A lone phenylalanine, the only aromatic residue in the site, sits in a loop of our target, an anti-sigma factor antagonist from Actinokineospora. Beside it lie helices bearing a mixture of aliphatic and polar side chains, and against this surface we place a helical minibinder. All structures and binding effects described here come from computational prediction, with no laboratory measurement behind them.

Target: MTEPDEPTTAVTEPAMVVPGLEVTARQASVDTVILLVTGEIDMLTAPSLDRSLAETADGGHRRVVVDLSGVTFLSSAGITILVQHTANAAARGVRLPIVASATAVLRPLELTGLNTELDLHGTVDEAVHDA

Starting binder: SEEEAKEIYKLIKKAIPAFRKAAAKGDVASMEYYFDLLLRAINLLDEGLSPEDHRDVRELMALYREAVKRAKAQ

Structure prediction before any mutation:
Amino acid sequence: MTEPDEPTTAVTEPAMVVPGLEVTARQASVDTVILLVTGEIDMLTAPSLDRSLAETADGGHRRVVVDLSGVTFLSSAGITILVQHTANAAARGVRLPIVASATAVLRPLELTGLNTELDLHGTVDEAVHDA
Amino acid sequence: SEEEAKEIYKLIKKAIPAFRKAAAKGDVASMEYYFDLLLRAINLLDEGLSPEDHRDVRELMALYREAVKRAKAQ
């Protein structure tokens, strides 16, 4: 059983949409942007996620929340991208909290042991408010 | 189901050596393909992996990340 992928729009930044993946941005505060990622992060879609993260990094925010709650698959490329952007953000003094609650995201991270290299949170509220 | 789990394990047991063969050739695209096949199969299992398979997954991911790093350096 799958839920249809529909863009969720509020007062947000422009969406990144490719077949199988959607990334939408919303400003949570002057210093915080939230990227909602929906769909599958695989070999074909991971470059779009990479580009969205890089473009958001150029925006000067001190906190970029990556919300993976709508992600149904996280590939090796996706894991690699998340680890790299977490390290890049840390090098610039920027927080990159990652919201991960679904088994499809948590299980590959735990199995690979790379969950420990990410700033993981169970909810957006935790990710936004973490000191 | 038990029949589905059996087929999933069969896929896992094939994907690991296929990845290792690709790694020996430096074939990063095939490494990525087989690792992602492995991840998809594992996500379908309700139960955990054996300790041996768990160690294999961690080793394969490390090999994949190293291969990607080498490819970018060229």

The binder meets the target through its second and third helices and the loop between them. From helix 2, Asp36 hydrogen bonds to target Ser76, and Arg40 forms salt bridges with target Glu40 and Asp42. From helix 3, Met61 rests against target Ser76, Ile79, Thr112 and Leu114. Each mutant is compared with the template, the best design so far. Substituted residues always belong to the binder, and the partners they touch to the target. Substitutions come in pairs, so explanations are inferences.

We begin in helix 2 with Phe35Ile and Leu39Phe. Phe35 touches Ser76 and Thr112, while Leu39 touches Phe73, Ser75 and Pro108. Our model suggests that the pair enhances recognition of the target, and this mutant becomes the template. Phe39 keeps the leucine's partners and adds Ser76, Ile79 and Thr112, whereas Ile35 only grazes Ser76, and binder Val57 loses touch with Leu111. The aromatic ring may fill the site better from position 39, with the smaller Ile35 making room.

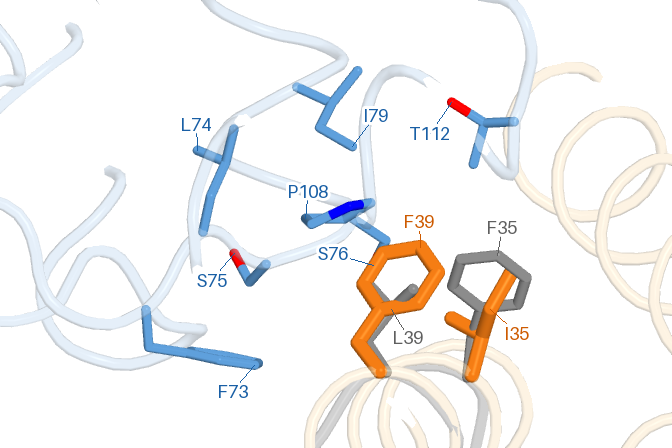
Leu39Phe and Phe35Ile near target Phe73, Ser76, Ile79, Pro108 and Thr112, with old side chains gray, new ones orange and target residues blue. Dashes in these pictures mark polar contacts in a single prediction; some don't hold up in repeat predictions, and the text doesn't count them.

Next, Phe39Leu replaces that ring, and Arg65Met replaces a helix 3 residue lying against Leu114. Given these substitutions, predicted binding drops. Met65 reaches Thr80 and Val83 as well as Leu114, but Leu39 retains only Ser76 and Pro108. The added contacts on helix 3 apparently cannot make up for thinner packing at the center.

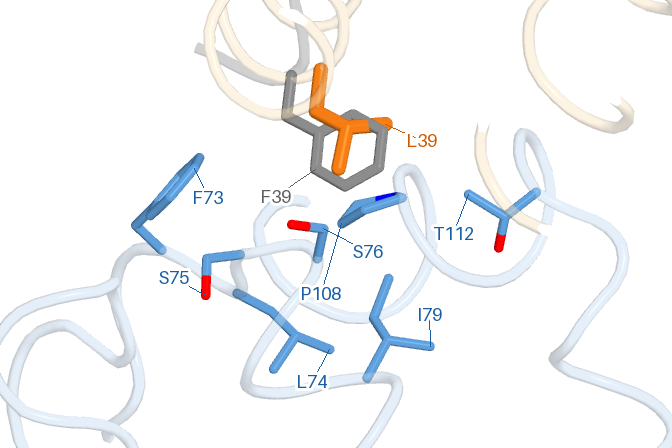
Phe39Leu beside target Phe73, Ser76, Ile79 and Pro108.

Glu32Ile changes a helix 2 residue that touches Met43, and Phe39Tyr adds a hydroxyl to the ring lying among Phe73, Ile79 and Pro108. In our computational screen, the pair is predicted to weaken binding greatly. The model cannot place this mutant reliably, so there are no contacts to read. A hydroxyl in a snug site may lack space or a hydrogen-bond partner.

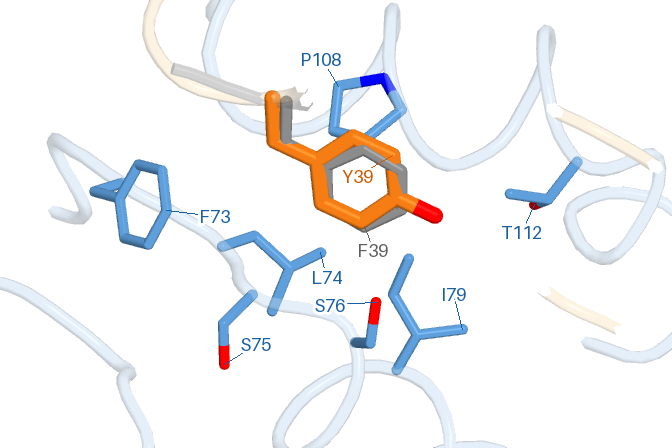
Phe39Tyr with target Phe73, Ile79, Pro108 and Thr112.

In helix 3, His54Ala removes a ring that leans on Leu111. Its companion, Arg58Lys, replaces an arginine that touches Thr112 and hydrogen bonds to the backbone of Glu110 and Leu111. As a result, predicted affinity is gained, and both substitutions enter the template. Ala54 hardly reaches Leu111, and Lys58 keeps Thr112 without the hydrogen bonds. The contacts do not explain the gain.

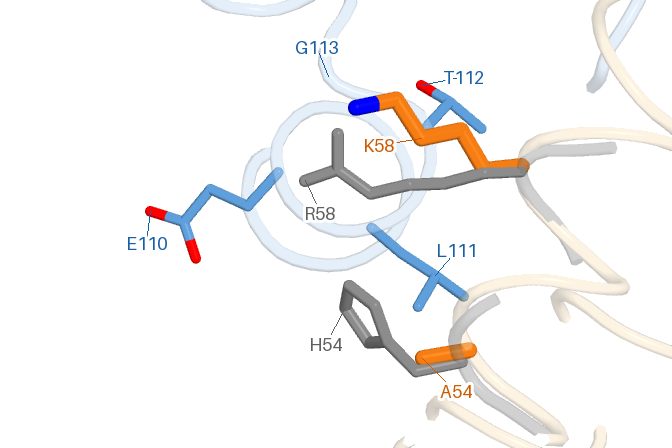
Arg58Lys and His54Ala beside target Glu110, Leu111 and Thr112.

Glu32Asp shortens the acid next to Met43, while Met61Lys puts a charge where methionine meets Ser76, Ile79, Thr112 and Leu114. The prediction places this mutant far below the template. No dependable complex emerges. Lysine resembles methionine in length, but burying its charge beside isoleucine and leucine would be costly, which makes it the likelier cause.

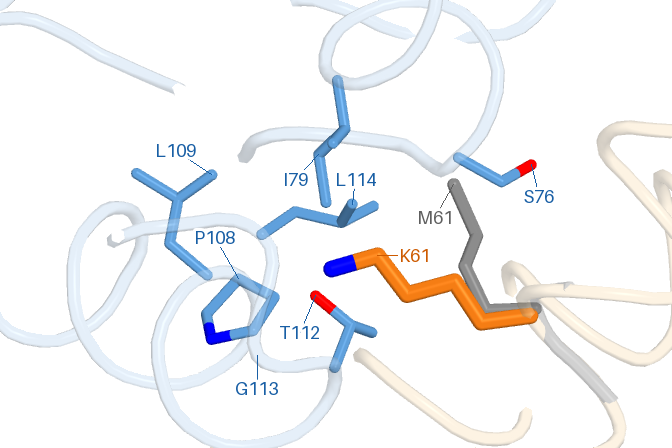
Met61Lys, laid onto the earlier design's pose, near target Ile79, Thr112 and Leu114.

Now take Glu32Gly, which removes the side chain touching Met43, with Val57Leu in helix 3, where the current template's valine again touches Leu111. The modelled outcome for engagement of the target is a loss. Leu57 contacts both Leu111 and Thr112, but Gly32 only brushes Met43 and Ser76. Glycine gives up packing and tends to destabilize helices, which may outweigh the leucine's longer reach.

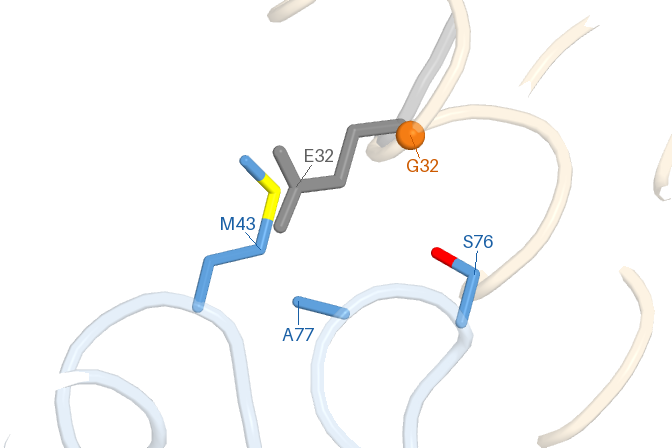
Glu32Gly near target Met43, Ser76 and Ala77.

Lys58Pro and Tyr64Arg both fall in helix 3, where the lysine touches Thr112 and the tyrosine Ser76. Our model suggests that they severely hinder recognition. Pro58 still meets Thr112, and Arg64 contacts Ser76 and Ala77 and hydrogen bonds to Thr80. However, binder Asp36 loses its hydrogen bonds to Ser76 and its contact with Ser75. Proline, which lacks a backbone amide hydrogen, may distort the helix, or the arginine may disturb the arrangement around Ser76.

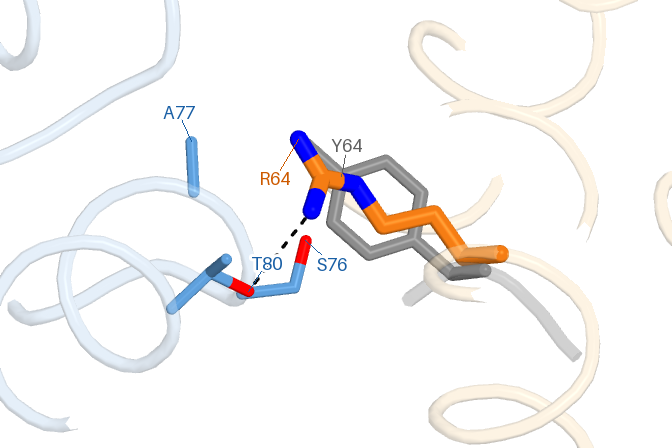
Tyr64Arg with target Ser76, Ala77 and Thr80.

Phe39Val exchanges the central ring, which spans from Phe73 to Thr112, for a short branched side chain, and Lys58Leu removes the charge beside Thr112. With this pair, expected binding drops steeply. The mutant has no trustworthy docked position. Valine is probably too small to cover the same surface, though the leucine may contribute.

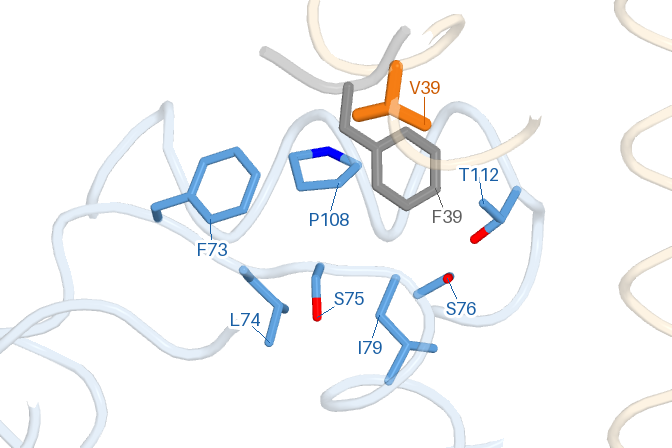
Phe39Val among target Phe73, Ser75, Ile79 and Pro108.

Glu32Gln neutralizes the residue touching Met43. Asn43Gln lengthens a helix 2 side chain that sits loosely near Phe73, Thr103, Ala104, Arg107 and Pro108. Computationally, these substitutions are predicted to weaken binding. Gln32 keeps Met43, and Gln43 hydrogen bonds to the backbone of Thr72. Meanwhile binder Asp36 gives up Ser75 and Ser76 for the backbone of Met43. The new bonds seem a poor trade for those to Ser76.

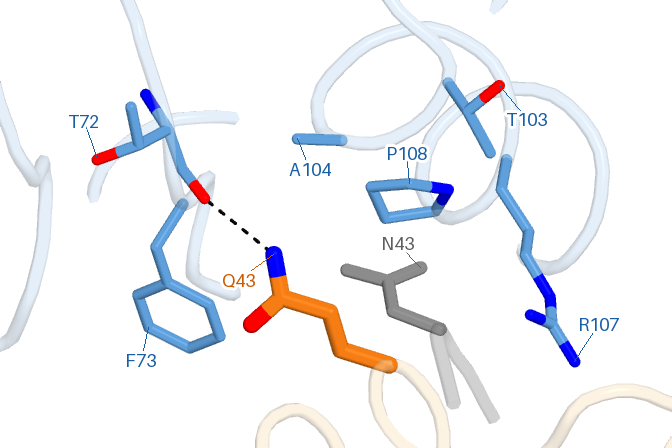
Asn43Gln near target Thr72, Phe73, Arg107 and Pro108.

Tyr33Ile alters a helix 2 residue with no consistent target contact, and Lys58Gln alters the lysine against Thr112. As a consequence, modelled affinity is lost. Ile33 likewise makes no lasting contact, while Gln58 keeps Thr112 and adds a hydrogen bond to the Leu111 backbone. These contacts leave the decline unexplained, although isoleucine could affect the binder's own fold.

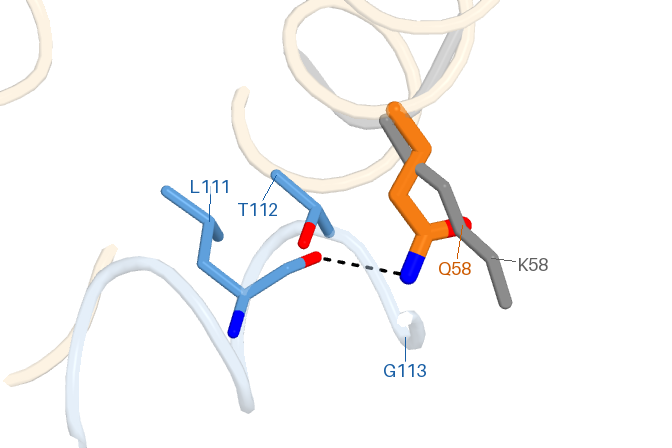
Lys58Gln beside target Leu111, Thr112 and Gly113.

Ile35Ser makes a polar residue of one that only grazes Ser76, and Phe39Leu again replaces the ring reaching Ile79 and Thr112. The computed ranking puts this mutant well below the template, by a large margin. Ser35 hydrogen bonds to Ser76. Leu39 holds Phe73, Ser75, Ser76 and Pro108 but misses Ile79 and Thr112. Shrinking both neighbors probably leaves the center underfilled.

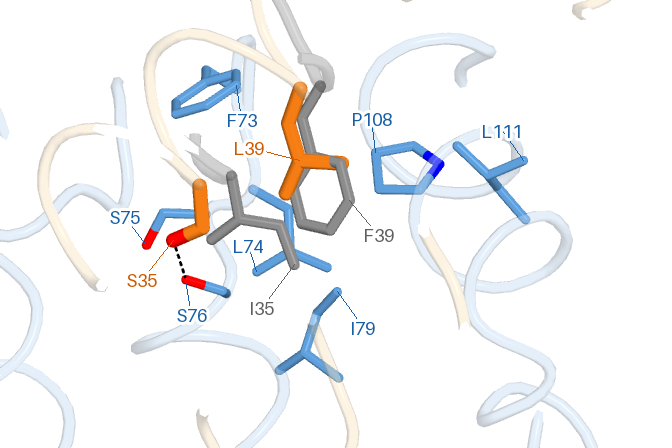
Phe39Leu and Ile35Ser near target Phe73, Ser76, Ile79 and Pro108.

Phe39His offers a smaller, polar ring to Phe73, Ile79 and Pro108. Ile42Leu reshapes a helix 2 residue that lies against Arg107 and Leu111 and hydrogen bonds to Arg107 through its backbone. The predicted outcome is a large loss. The binding geometry is too uncertain to interpret, but histidine's nitrogens may be poorly satisfied where phenylalanine fits.

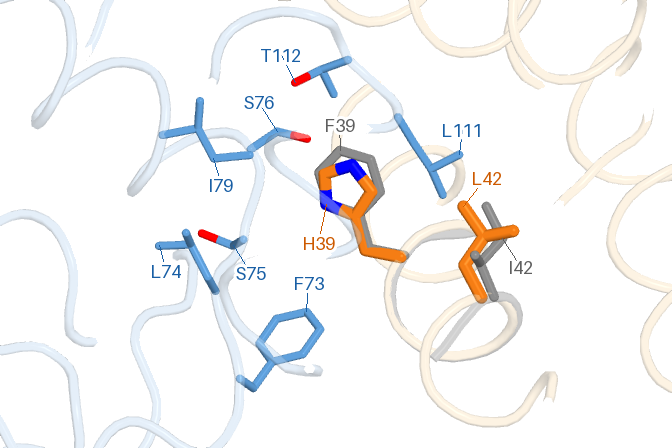
Phe39His and Ile42Leu with target Phe73, Ile79, Leu111 and Thr112.

Phe39Val again trims the ring between Phe73 and Thr112, now paired with Lys58His at the lysine touching Thr112. Our model suggests that this combination strongly hinders recognition. The binder shifts, and Val39 touches only Pro108. His58 contacts Thr112 and Gly113 and bonds to the backbone of Leu111 and Gly113, but binder Arg40 loses its salt bridge to Glu40, and binder Ile42 no longer rests against Arg107. The large ring may be what holds helix 2 in register.

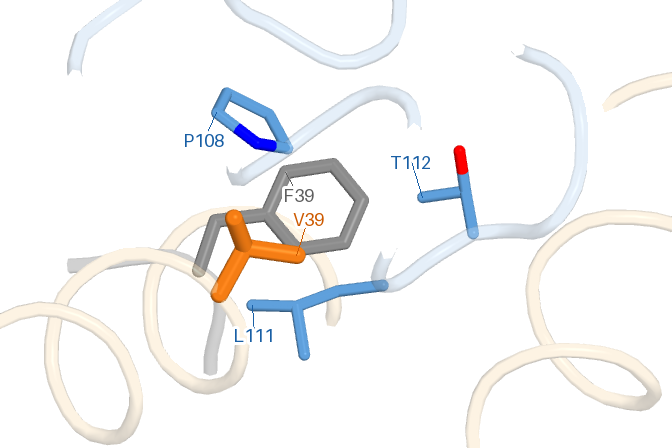
Phe39Val, with the old binder laid onto the new pose, near target Pro108, Leu111 and Thr112.

Ala29Val changes a residue without a persistent target contact, while Phe39Arg brings a charge to the ring's place beside Ile79 and Pro108. Predicted binding, given these substitutions, falls sharply. The model settles on no convincing arrangement. Arginine is large, but its charge probably suits this mostly nonpolar patch badly.

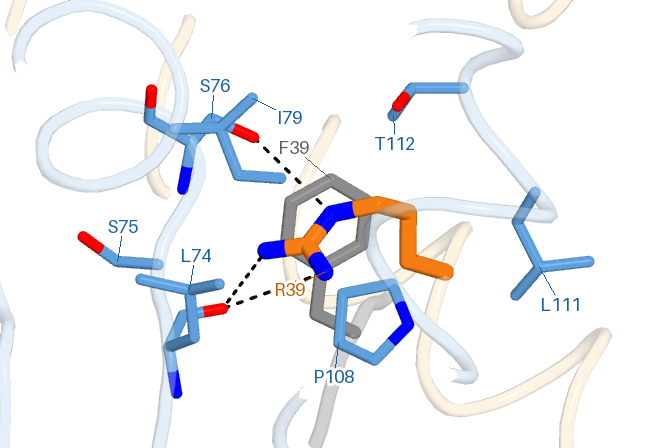
Phe39Arg among target Ser76, Ile79, Pro108 and Leu111.

Glu32Pro replaces the glutamate against Met43, and Arg40Tyr replaces the arginine that pairs with Glu40 and touches Phe73. In the screen, the pair is predicted to weaken binding markedly, by a wide margin. Pro32 still meets Met43, but Tyr40 finds no stable partner, and binder Ile42 loses its backbone bond to Arg107. Both the missing salt bridge and a proline in helix 2 are plausible causes.

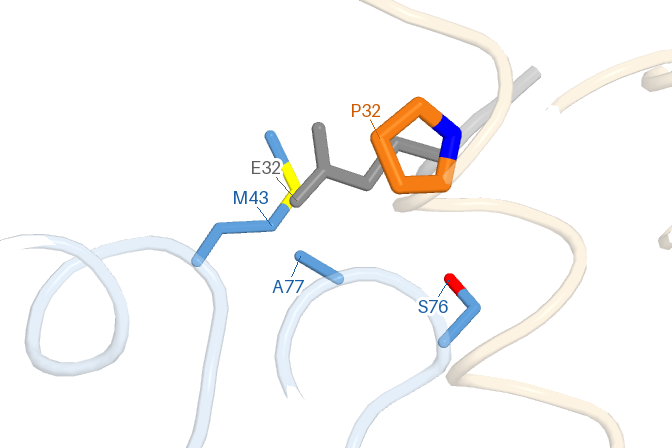
Glu32Pro near target Met43, Ser76 and Ala77.

Glu32Ile returns at the Met43 contact, alongside Ile42Asp at the residue lying against Arg107 and Leu111. Predicted affinity is neither clearly gained nor lost, so the template stays. Ile32 touches Met43 and Ala77. Asp42 of the binder keeps both neighbors and forms a salt bridge with Arg107 in place of the backbone hydrogen bond, perhaps an even exchange. That isoleucine can be accommodated at position 32 also points toward Tyr39 as the difficulty in the earlier pairing.

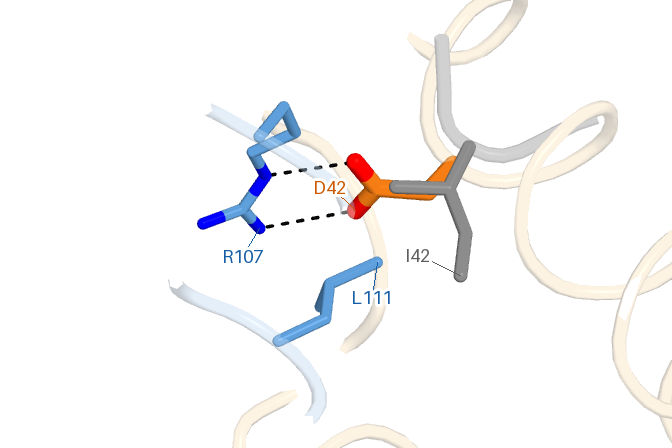
Ile42Asp beside target Arg107 and Leu111.

The best design overall carries Phe35Ile, Leu39Phe, His54Ala and Arg58Lys. It is predicted to bind far better than the starting binder, with a confidently modelled interface.

Final binder: SEEEAKEIYKLIKKAIPAFRKAAAKGDVASMEYYIDLLFRAINLLDEGLSPEDARDVKELMALYREAVKRAKAQ

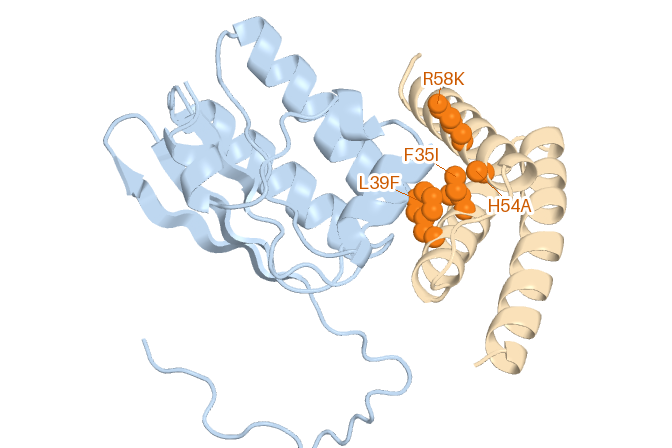
The final complex, with the target pale blue, the binder pale orange and the side chains that differ from the start as orange spheres.

What, then, does this target want? The predictions favor phenylalanine at binder position 39, spanning target Phe73, Ser75, Ser76, Ile79, Pro108 and Thr112, with isoleucine beside it at 35. Every mutant that makes position 39 smaller, more polar or charged fares worse, though each carries a second substitution. They also favor keeping the nonpolar Met61 against Ile79 and Leu114, with Tyr64 and Arg65 continuing the contact along helix 3.

Around this core, the favored design uses Asp36 to hydrogen bond to target Ser76 and Arg40 to pair with target Glu40. Binder Ile42, Leu49 and Val57 cover target Leu111, and lysine at 58, accompanied by alanine at 54, lies against Thr112. There appears to be some freedom at 32 and 42, where isoleucine and aspartate are tolerated together. The predictions argue against charge in the nonpolar center, proline or glycine in the contacting helices, and new hydrogen bonds at the rim that come at the expense of central packing or the bonds to Ser76.